The binder covers a surface of helices and neighbouring loops on an NAD(P)-binding domain-containing protein from Streptomyces. It is a 66-residue minibinder that meets this surface with its second and third helices and a short C-terminal tail.

Target sequence: MRVVVLGVTTGLGGRLASSLLAGGDTPVGLVLRDSDAARMRAARIEPFVLDTDGSDLDVQLKRAFRGADAVVLAAGTGTGPGSLGAAVSSPAAQLCAAVEDCGVRRFVMVSAHLPGARDRAALGDQLDAYLVEKRAAEQVVREQDLDWCVLRPGMLTDDPPLGTVRARPDGVPTVGDELSRGDCAEAIRTVLTQGITGVWHATTGATPIEHAFRA

Starting binder: LERLRARMKEIAKEMGLNADQEAQMLAIFDDVVKKVPGFSEDDDEQSRIVTDTTIRQFKLFMAYVY

Predicted starting complex, target first:
């Protein structure tokens, strides 16, 4: 599979790209800087540089997605300069439109399993704004005529990967608050290879990842 | 604010943050400072509270974002 990954420079996105390479797939990393592209090439990951200050972003996205089997929105890069969210007013809508125009049907969005509203106040304004944006983006994705999946992992940790997860469809009570980045990356790869659709929560658990996404 | 902001940059370097992560920590720092009316970096308790709050919120940001 040729898989375009947004957020490839993050710890999660980089692990996903490495898992795809190891599985014999072709990750394409969308990056905003030439220095990131050089780093991706050194890691044998094909880069595509977006020029958010230059020409029509829609045209560039269509070039990036041409010939892709899937697109993964692995992370928002926050609100700082150089993030895709800082460059566009509705990144999810623009991404979905470009994906559809290229005839790509497979779209995976990494969201977040959120703490209760009371605990949300302790997150701070930057993280709160990021999580609000994620929920708005989920709504846009869910409205599209695509083979979409929204994966809601728990808080990402650097714990060693277990090769296991707890996956639950949305609407089923979720237990646990965390997931290792390594297990999350393998969960995304499994969602891609098994054609999983819908909204799923993923937390640390005991089910082998290849068996965890069963409705 | 110059001294405490410079200290936050040193902390970011000690944590091994890249440029985007450092910028995110400083954005959090600026928001935390704005929520303390009459903030003075010469007040050791206020400076400690702002520093601890910034680091705590940044670590949560890393866990949800990166």
């Amino acid at each position: 599979m040729r898989v375009v990954v947004l957020g490839v420079t993050t710890g999660l996105g980089g692990r996903l790209a490495s898992s795809l390479l190891a599985g014999g797939d072709t990750p394409v990393g969308l990056v905003l800087r030439d220095s990131d592209a050089a780093r991706m090439r050194a890691a044998r990951i094909e880069p595509f540089v977006l020029d958010t200050d230059g020409s029509d972003l829609d045209v560039q996205l269509k070039r990036a997605f041409r010939g892709a089997d899937a697109v993964v929105l692995a992370a928002g890069t926050g609100t700082g300069p150089g993030s895709l969210g800082a460059a566009v007013s509705s990144p999810a809508a623009q991404l979905c439109a470009a994906v559809e125009d290229c005839g790509v049907r497979r779209f995976v969005m990494v969201s977040a399993h959120l703490p209760g509203a009371r605990d949300r106040a302790a997150l701070g304004d930057q993280l709160d704004a990021y999580l609000v944006e994620k929920r708005a983006a989920e709504q846009v994705v869910r409205e599209q005529d695509l083979d979409w999946c929204v994966l809601r992992p728990g808080m990402l940790t650097d714990d060693p990967p277990l090769g296991t997860v707890r996956a639950r469809p949305d609407g089923v009570p979720t237990v646990g608050d965390e997931l290792s980045r390594g297990d999350c990356a393998e969960a995304i790869r499994t969602v891609l290879t098994q054609g999983i659709t819908g909204v799923w929560h993923a937390t640390t658990g005991a089910t082998p990842i290849e068996h965890a996404f069963r409705a | 604010l110059e001294r405490l902001r410079a200290r936050m940059k040193e902390i970011a370097k000690e944590m091994g943050l890249n440029a985007d992560q450092e910028a995110q920590m400083l954005a959090i720092f600026d928001d935390v400072v704005k929520k303390v009316p009459g903030f003075s970096e010469d007040d050791d308790e206020q400076s400690r509270i702002v520093t601890d709050t910034t680091i705590r919120q940044f670590k949560l940001f890393m866990a949800y974002v990166y």

All structures and shifts in binding described here come from computation, and none has been checked by experiment. Each trial makes one edit to the running best and is compared with it.

Q: The binder's V65, in the tail, rests against target Y130. What does V65S do to predicted binding?

A: It improves, and the edit is carried forward. Serine still touches Y130, and new contacts appear nearby: binder F61 with target Y130, binder Y64 with target L131, and binder Y66 with target L12. A smaller residue here may let its neighbours settle closer.

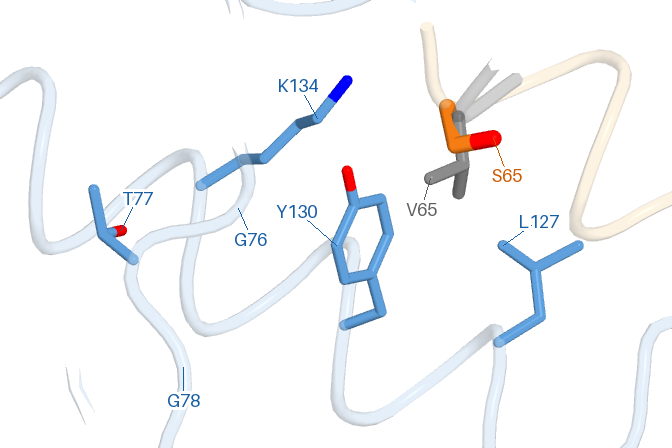
V65S near target L127, Y130 and K134, with the old side chain gray, the new one orange and target residues blue. Only one of the repeated predictions is pictured each time, with dashes for its possible hydrogen bonds; the discussion ignores those that don't recur across predictions.

Q: On helix 2, binder A27 touches target Q126. How does A27L fare?

A: The edit is predicted to be advantageous and joins the running best. Leucine keeps the Q126 contact and also reaches target P81, probably filling a gap that alanine is too short to span.

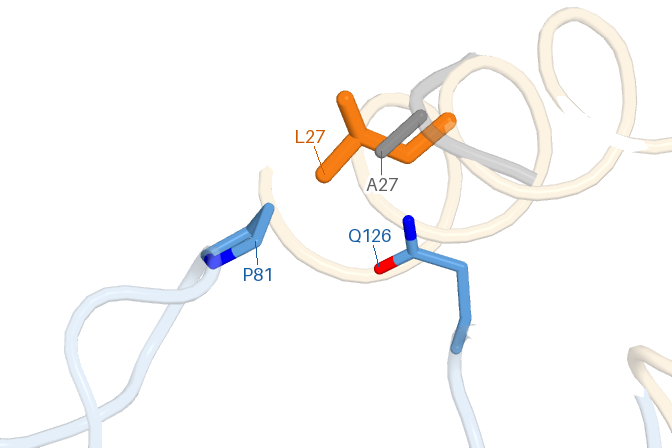
A27L beside target P81 and Q126.

Q: Binder F61, on helix 3, lies against target Q126, L127 and Y130. What follows from F61L?

A: The modelled interface deteriorates sharply, so F61 stays. Leucine retains L127 and Y130 but loses Q126. Although binder Y64 gains target A112, helix 2 loses contacts with target P81 and G82. The larger ring may help seat both binder helices.

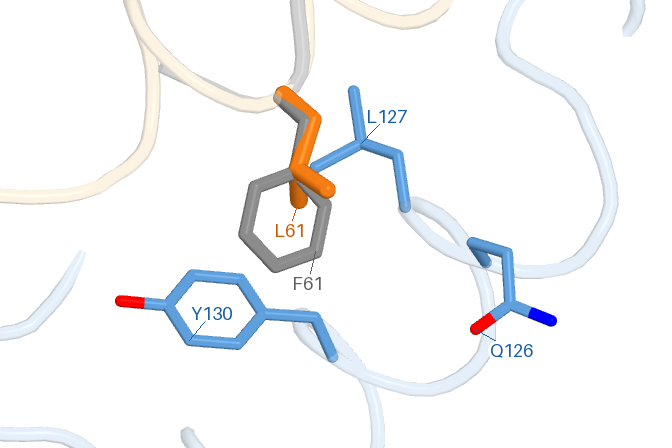
F61L with target Q126, L127 and Y130.

Q: The backbone of binder M62, on helix 3, hydrogen-bonds to target R181. What is the effect of M62Q?

A: Predicted binding is essentially unchanged, and the running best keeps methionine. Glutamine makes the same bond, which presumably depends little on the side chain.

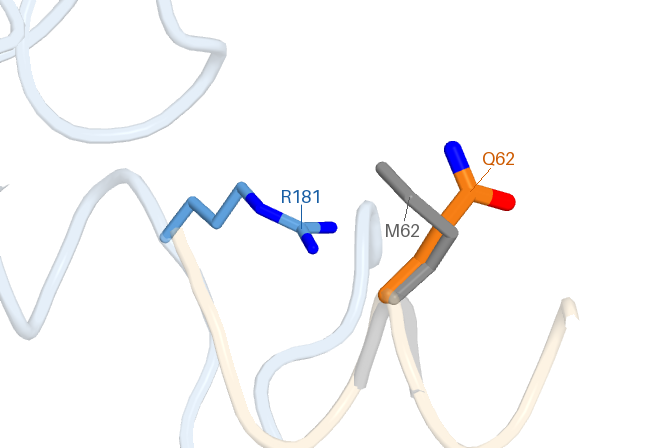
M62Q next to target R181.

Q: Late in helix 3, binder A63 touches target M155 and shares a backbone hydrogen bond with target L156. What happens with A63I?

A: It is predicted to be severely damaging and is dropped. The binder can no longer be placed reliably, so its new contacts are unknown. Where the two backbones come this close, there may be no room for a branched side chain.

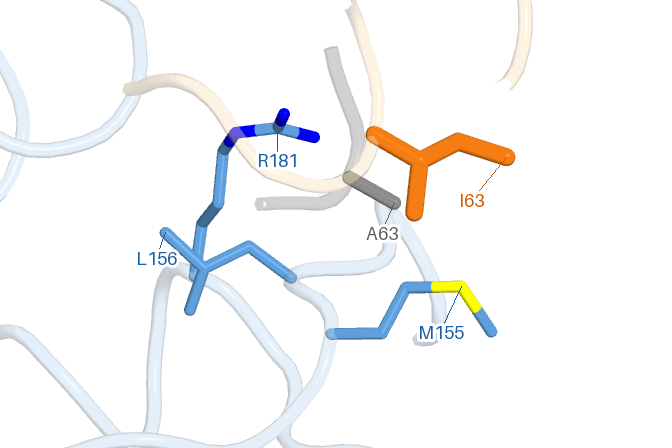
A63I with target M155, L156 and R181.

Q: The binder's last residue, Y66, sits among target T10, L12, A74, A75, V110 and K134. Its hydroxyl bonds to the backbone of A75 and V110, and its own backbone bonds to target G11, L12 and R181. How does Y66Q compare?

A: The edit is predicted to be tolerated, with about the same result, and is not adopted. Glutamine keeps the T10 contact and the bonds to G11, L12 and R181 but gives up the rest, and binder Y64 loses a backbone bond to target K134. The remaining bonds may suffice when the side chain is neutral and polar.

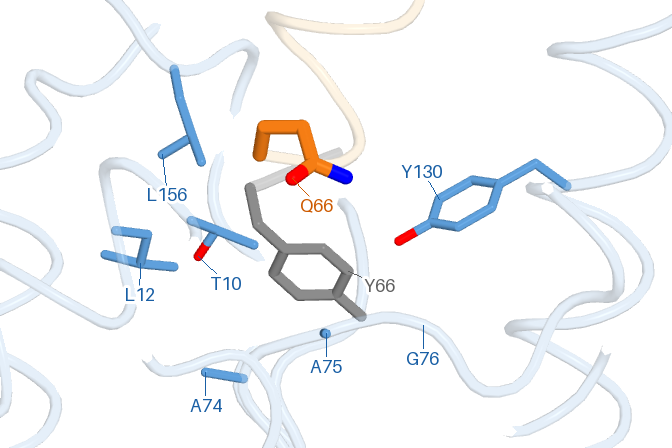
Y66Q among target T10, L12, A74 and A75.

Q: Binder R56, on helix 3, donates a hydrogen bond to the backbone of target A122. What comes of reversing its charge with R56E?

A: Predicted binding stays about level, and R56 remains. Glutamate makes no lasting contact with the target, which suggests that the arginine's bond contributes little.

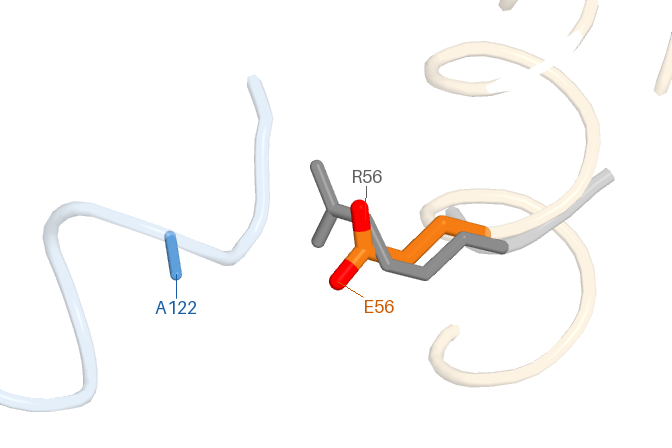
R56E near target A122.

Q: Next along helix 3, binder Q57 leans on target L123. Where does Q57V lead?

A: Predicted binding is greatly reduced, and the edit is discarded. No dependable bound arrangement emerges, so contacts cannot explain the result. One possibility is that valine, branched close to the backbone, suits this helix poorly.

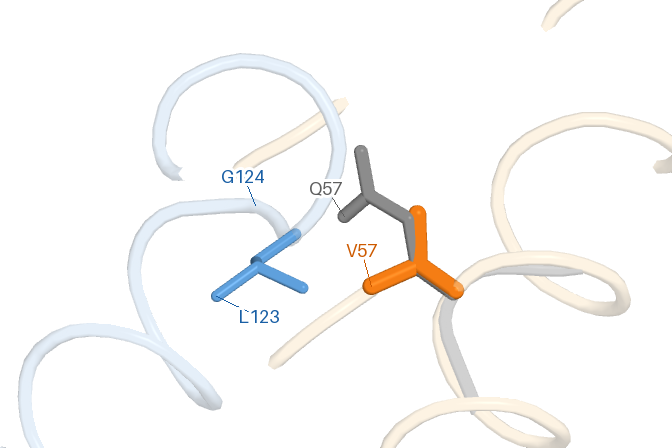
Q57V laid onto the earlier design's pose, beside target L123 and G124.

Q: Binder L27 spans target P81 and Q126. What does L27N change?

A: The modelled interface deteriorates, so leucine stays. Asparagine loses P81 and only grazes Q126. Binder D20 also loses target G82, while binder Q57 gains target G124. A polar amide is probably a poor partner for the proline's nonpolar ring.

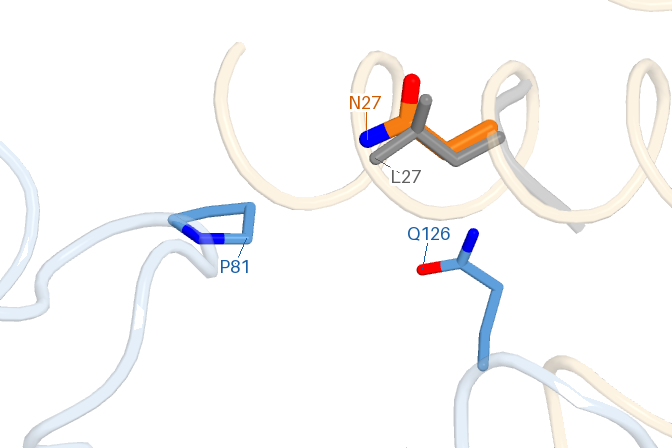
L27N with target P81 and Q126.

Q: L27I puts leucine's isomer at that same spot by target P81 and Q126. How does it do?

A: Predicted binding is reduced, and L27 is retained. Isoleucine touches both residues, but binder Q24 loses its hydrogen bond to Q126. Shape seems to matter as well as nonpolar character, with leucine fitting better than alanine, asparagine or isoleucine.

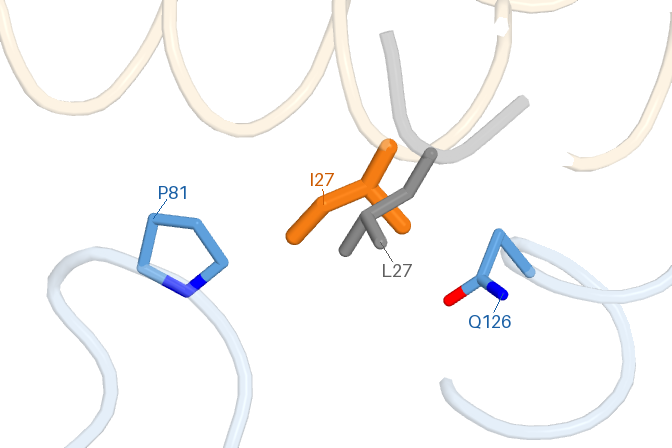
L27I with target P81 and Q126.

Q: Binder Q24, on helix 2, touches target P81 and hydrogen-bonds to target Q126. What is expected from Q24N?

A: The edit is predicted to be highly damaging and is left behind. Asparagine keeps P81 but loses the bond to Q126, probably because its amide, on a chain one carbon shorter, cannot reach.

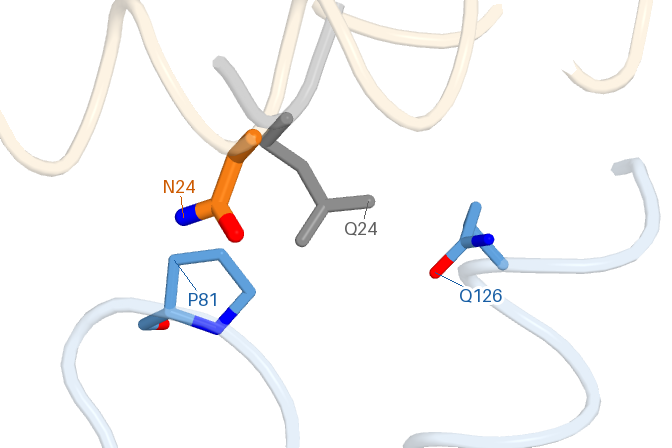
Q24N beside target P81 and Q126.

Q: Early in helix 2, binder D20 forms a salt bridge with target R33 and touches target P81 and G82. How does D20P turn out?

A: Predicted binding is reduced, so D20 stays. Proline keeps only P81, and binder A23 and L27 both lose their contact with that residue. Removing the charge pair, perhaps along with proline's backbone constraints, appears to shift this end of the helix.

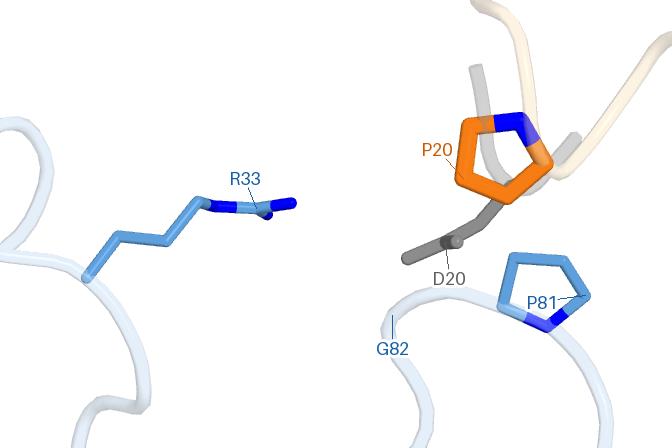
D20P with target R33, P81 and G82.

Q: In the tail, binder S65 contacts target Y130. What results from S65F?

A: The modelled interface deteriorates greatly, and serine is kept. Phenylalanine touches target A112, L127, Y130, L131 and K134, yet binder Y64 loses L131, and binder Q24 and L27 lose target P81. The ring seems to gain its contacts by displacing the rest of the binder, consistent with serine also outdoing valine.

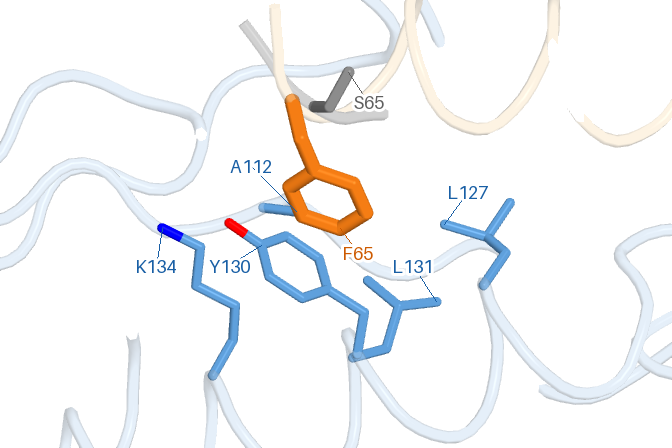
S65F among target A112, L127, Y130, L131 and K134.

Q: Binder A23, on helix 2, sits against target P81. What does A23F bring?

A: It is predicted to be damaging and is not kept. Phenylalanine still meets P81, but binder D20 and Q24 lose that contact, and D20 also loses target G82. The bulky ring probably holds the helix away from this target loop.

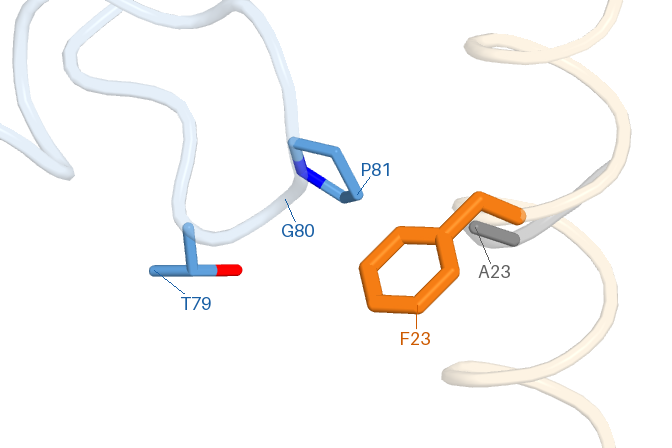
A23F by target T79, G80 and P81.

Q: Binder F58, on helix 3, has no persistent contact with the target. What is the outcome of F58T?

A: Predicted binding is improved, and the edit enters the running best. Threonine has no persistent target contact either, so the contacts do not explain the gain. An indirect effect on the binder's own fold is possible.

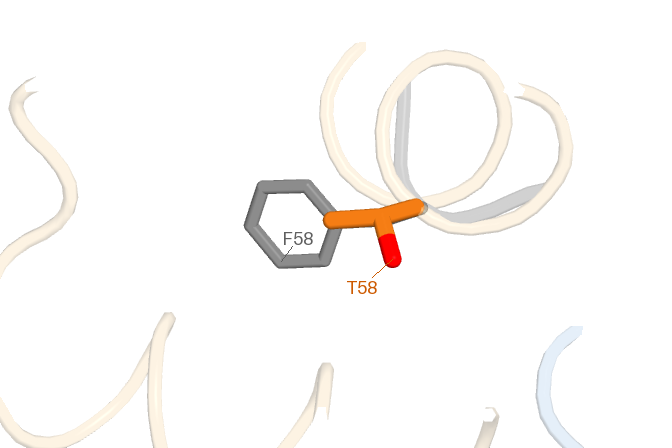
F58T, with no target residue close enough to be drawn.

Q: Binder Y66 lies among target T10, L12, A74, A75, V110 and K134, its hydroxyl bonded to the backbone of A75 and V110. How does Y66F fare?

A: The modelled interface deteriorates, and tyrosine stays. Phenylalanine preserves the ring contacts and the backbone bonds to target G11 and L12, and trades a backbone bond to T10 for one to target R181. The hydroxyl's bonds are gone. A ring here may bury target backbone groups that then need a partner, a cost glutamine could avoid by not reaching them.

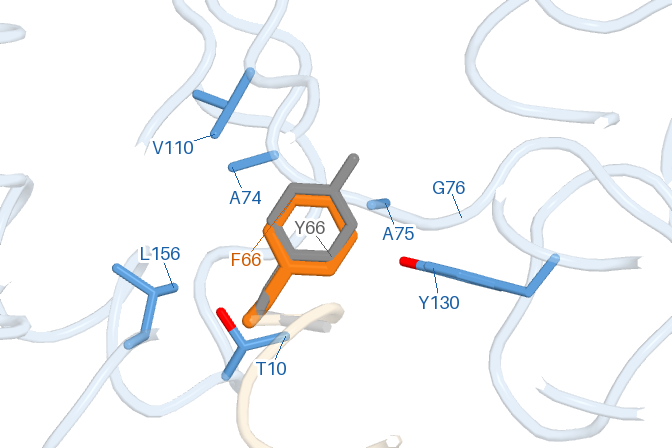
Y66F among target T10, A74, A75 and V110.

Q: Y66K replaces the same tyrosine, with its ring contacts and hydroxyl bonds, by a flexible, positive side chain. What happens?

A: Predicted binding is steeply reduced, and the edit is rejected. Lysine makes only a backbone bond to target R181, losing even those to target G11 and L12. Binder D20 also loses target G82, and binder Y64 its bond to target K134. Since neutral glutamine is tolerated, positive charge near K134 and R181 is a plausible cause.

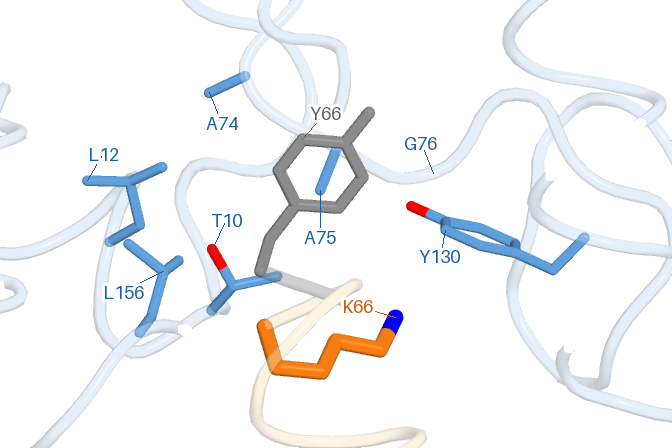
Y66K among target T10, L12, A74 and A75.

The best design overall carries V65S, A27L and F58T, and its predicted binding is greatly improved over the start.

Final binder: LERLRARMKEIAKEMGLNADQEAQMLLIFDDVVKKVPGFSEDDDEQSRIVTDTTIRQTKLFMAYSY

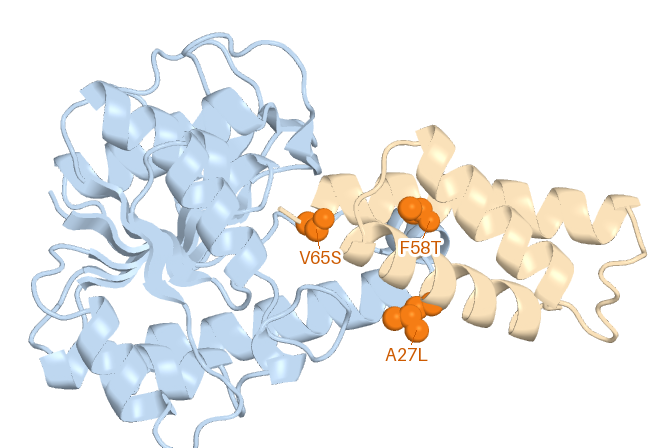
The final complex, with the target pale blue, the binder pale orange and side chains that differ from the start as orange spheres.

The predictions favor a binder that holds this target with both helices and the tail. On helix 2, they favor aspartate at 20 for target R33, a small residue at 23, glutamine at 24 to reach target Q126, and leucine at 27 to span target P81 and Q126. On helix 3, they favor glutamine at 57 against target L123, phenylalanine at 61 against target Q126, L127 and Y130, and alanine at 63, where the backbones meet. Threonine is preferred to phenylalanine at 58, while 56 and 62 each accept the one substitution tried. Binder Y64 makes broad contacts but is untested.

In the tail, the predictions favor a small residue at 65 and a neutral, hydrogen-bonding one at 66, with its backbone bonded to target G11 and L12. They advise against added bulk at binder positions 23, 63 and 65, shorter side chains at 24 and 61, proline at 20, isoleucine or asparagine at 27, valine at 57, and either a positive charge or a ring without its hydroxyl at 66.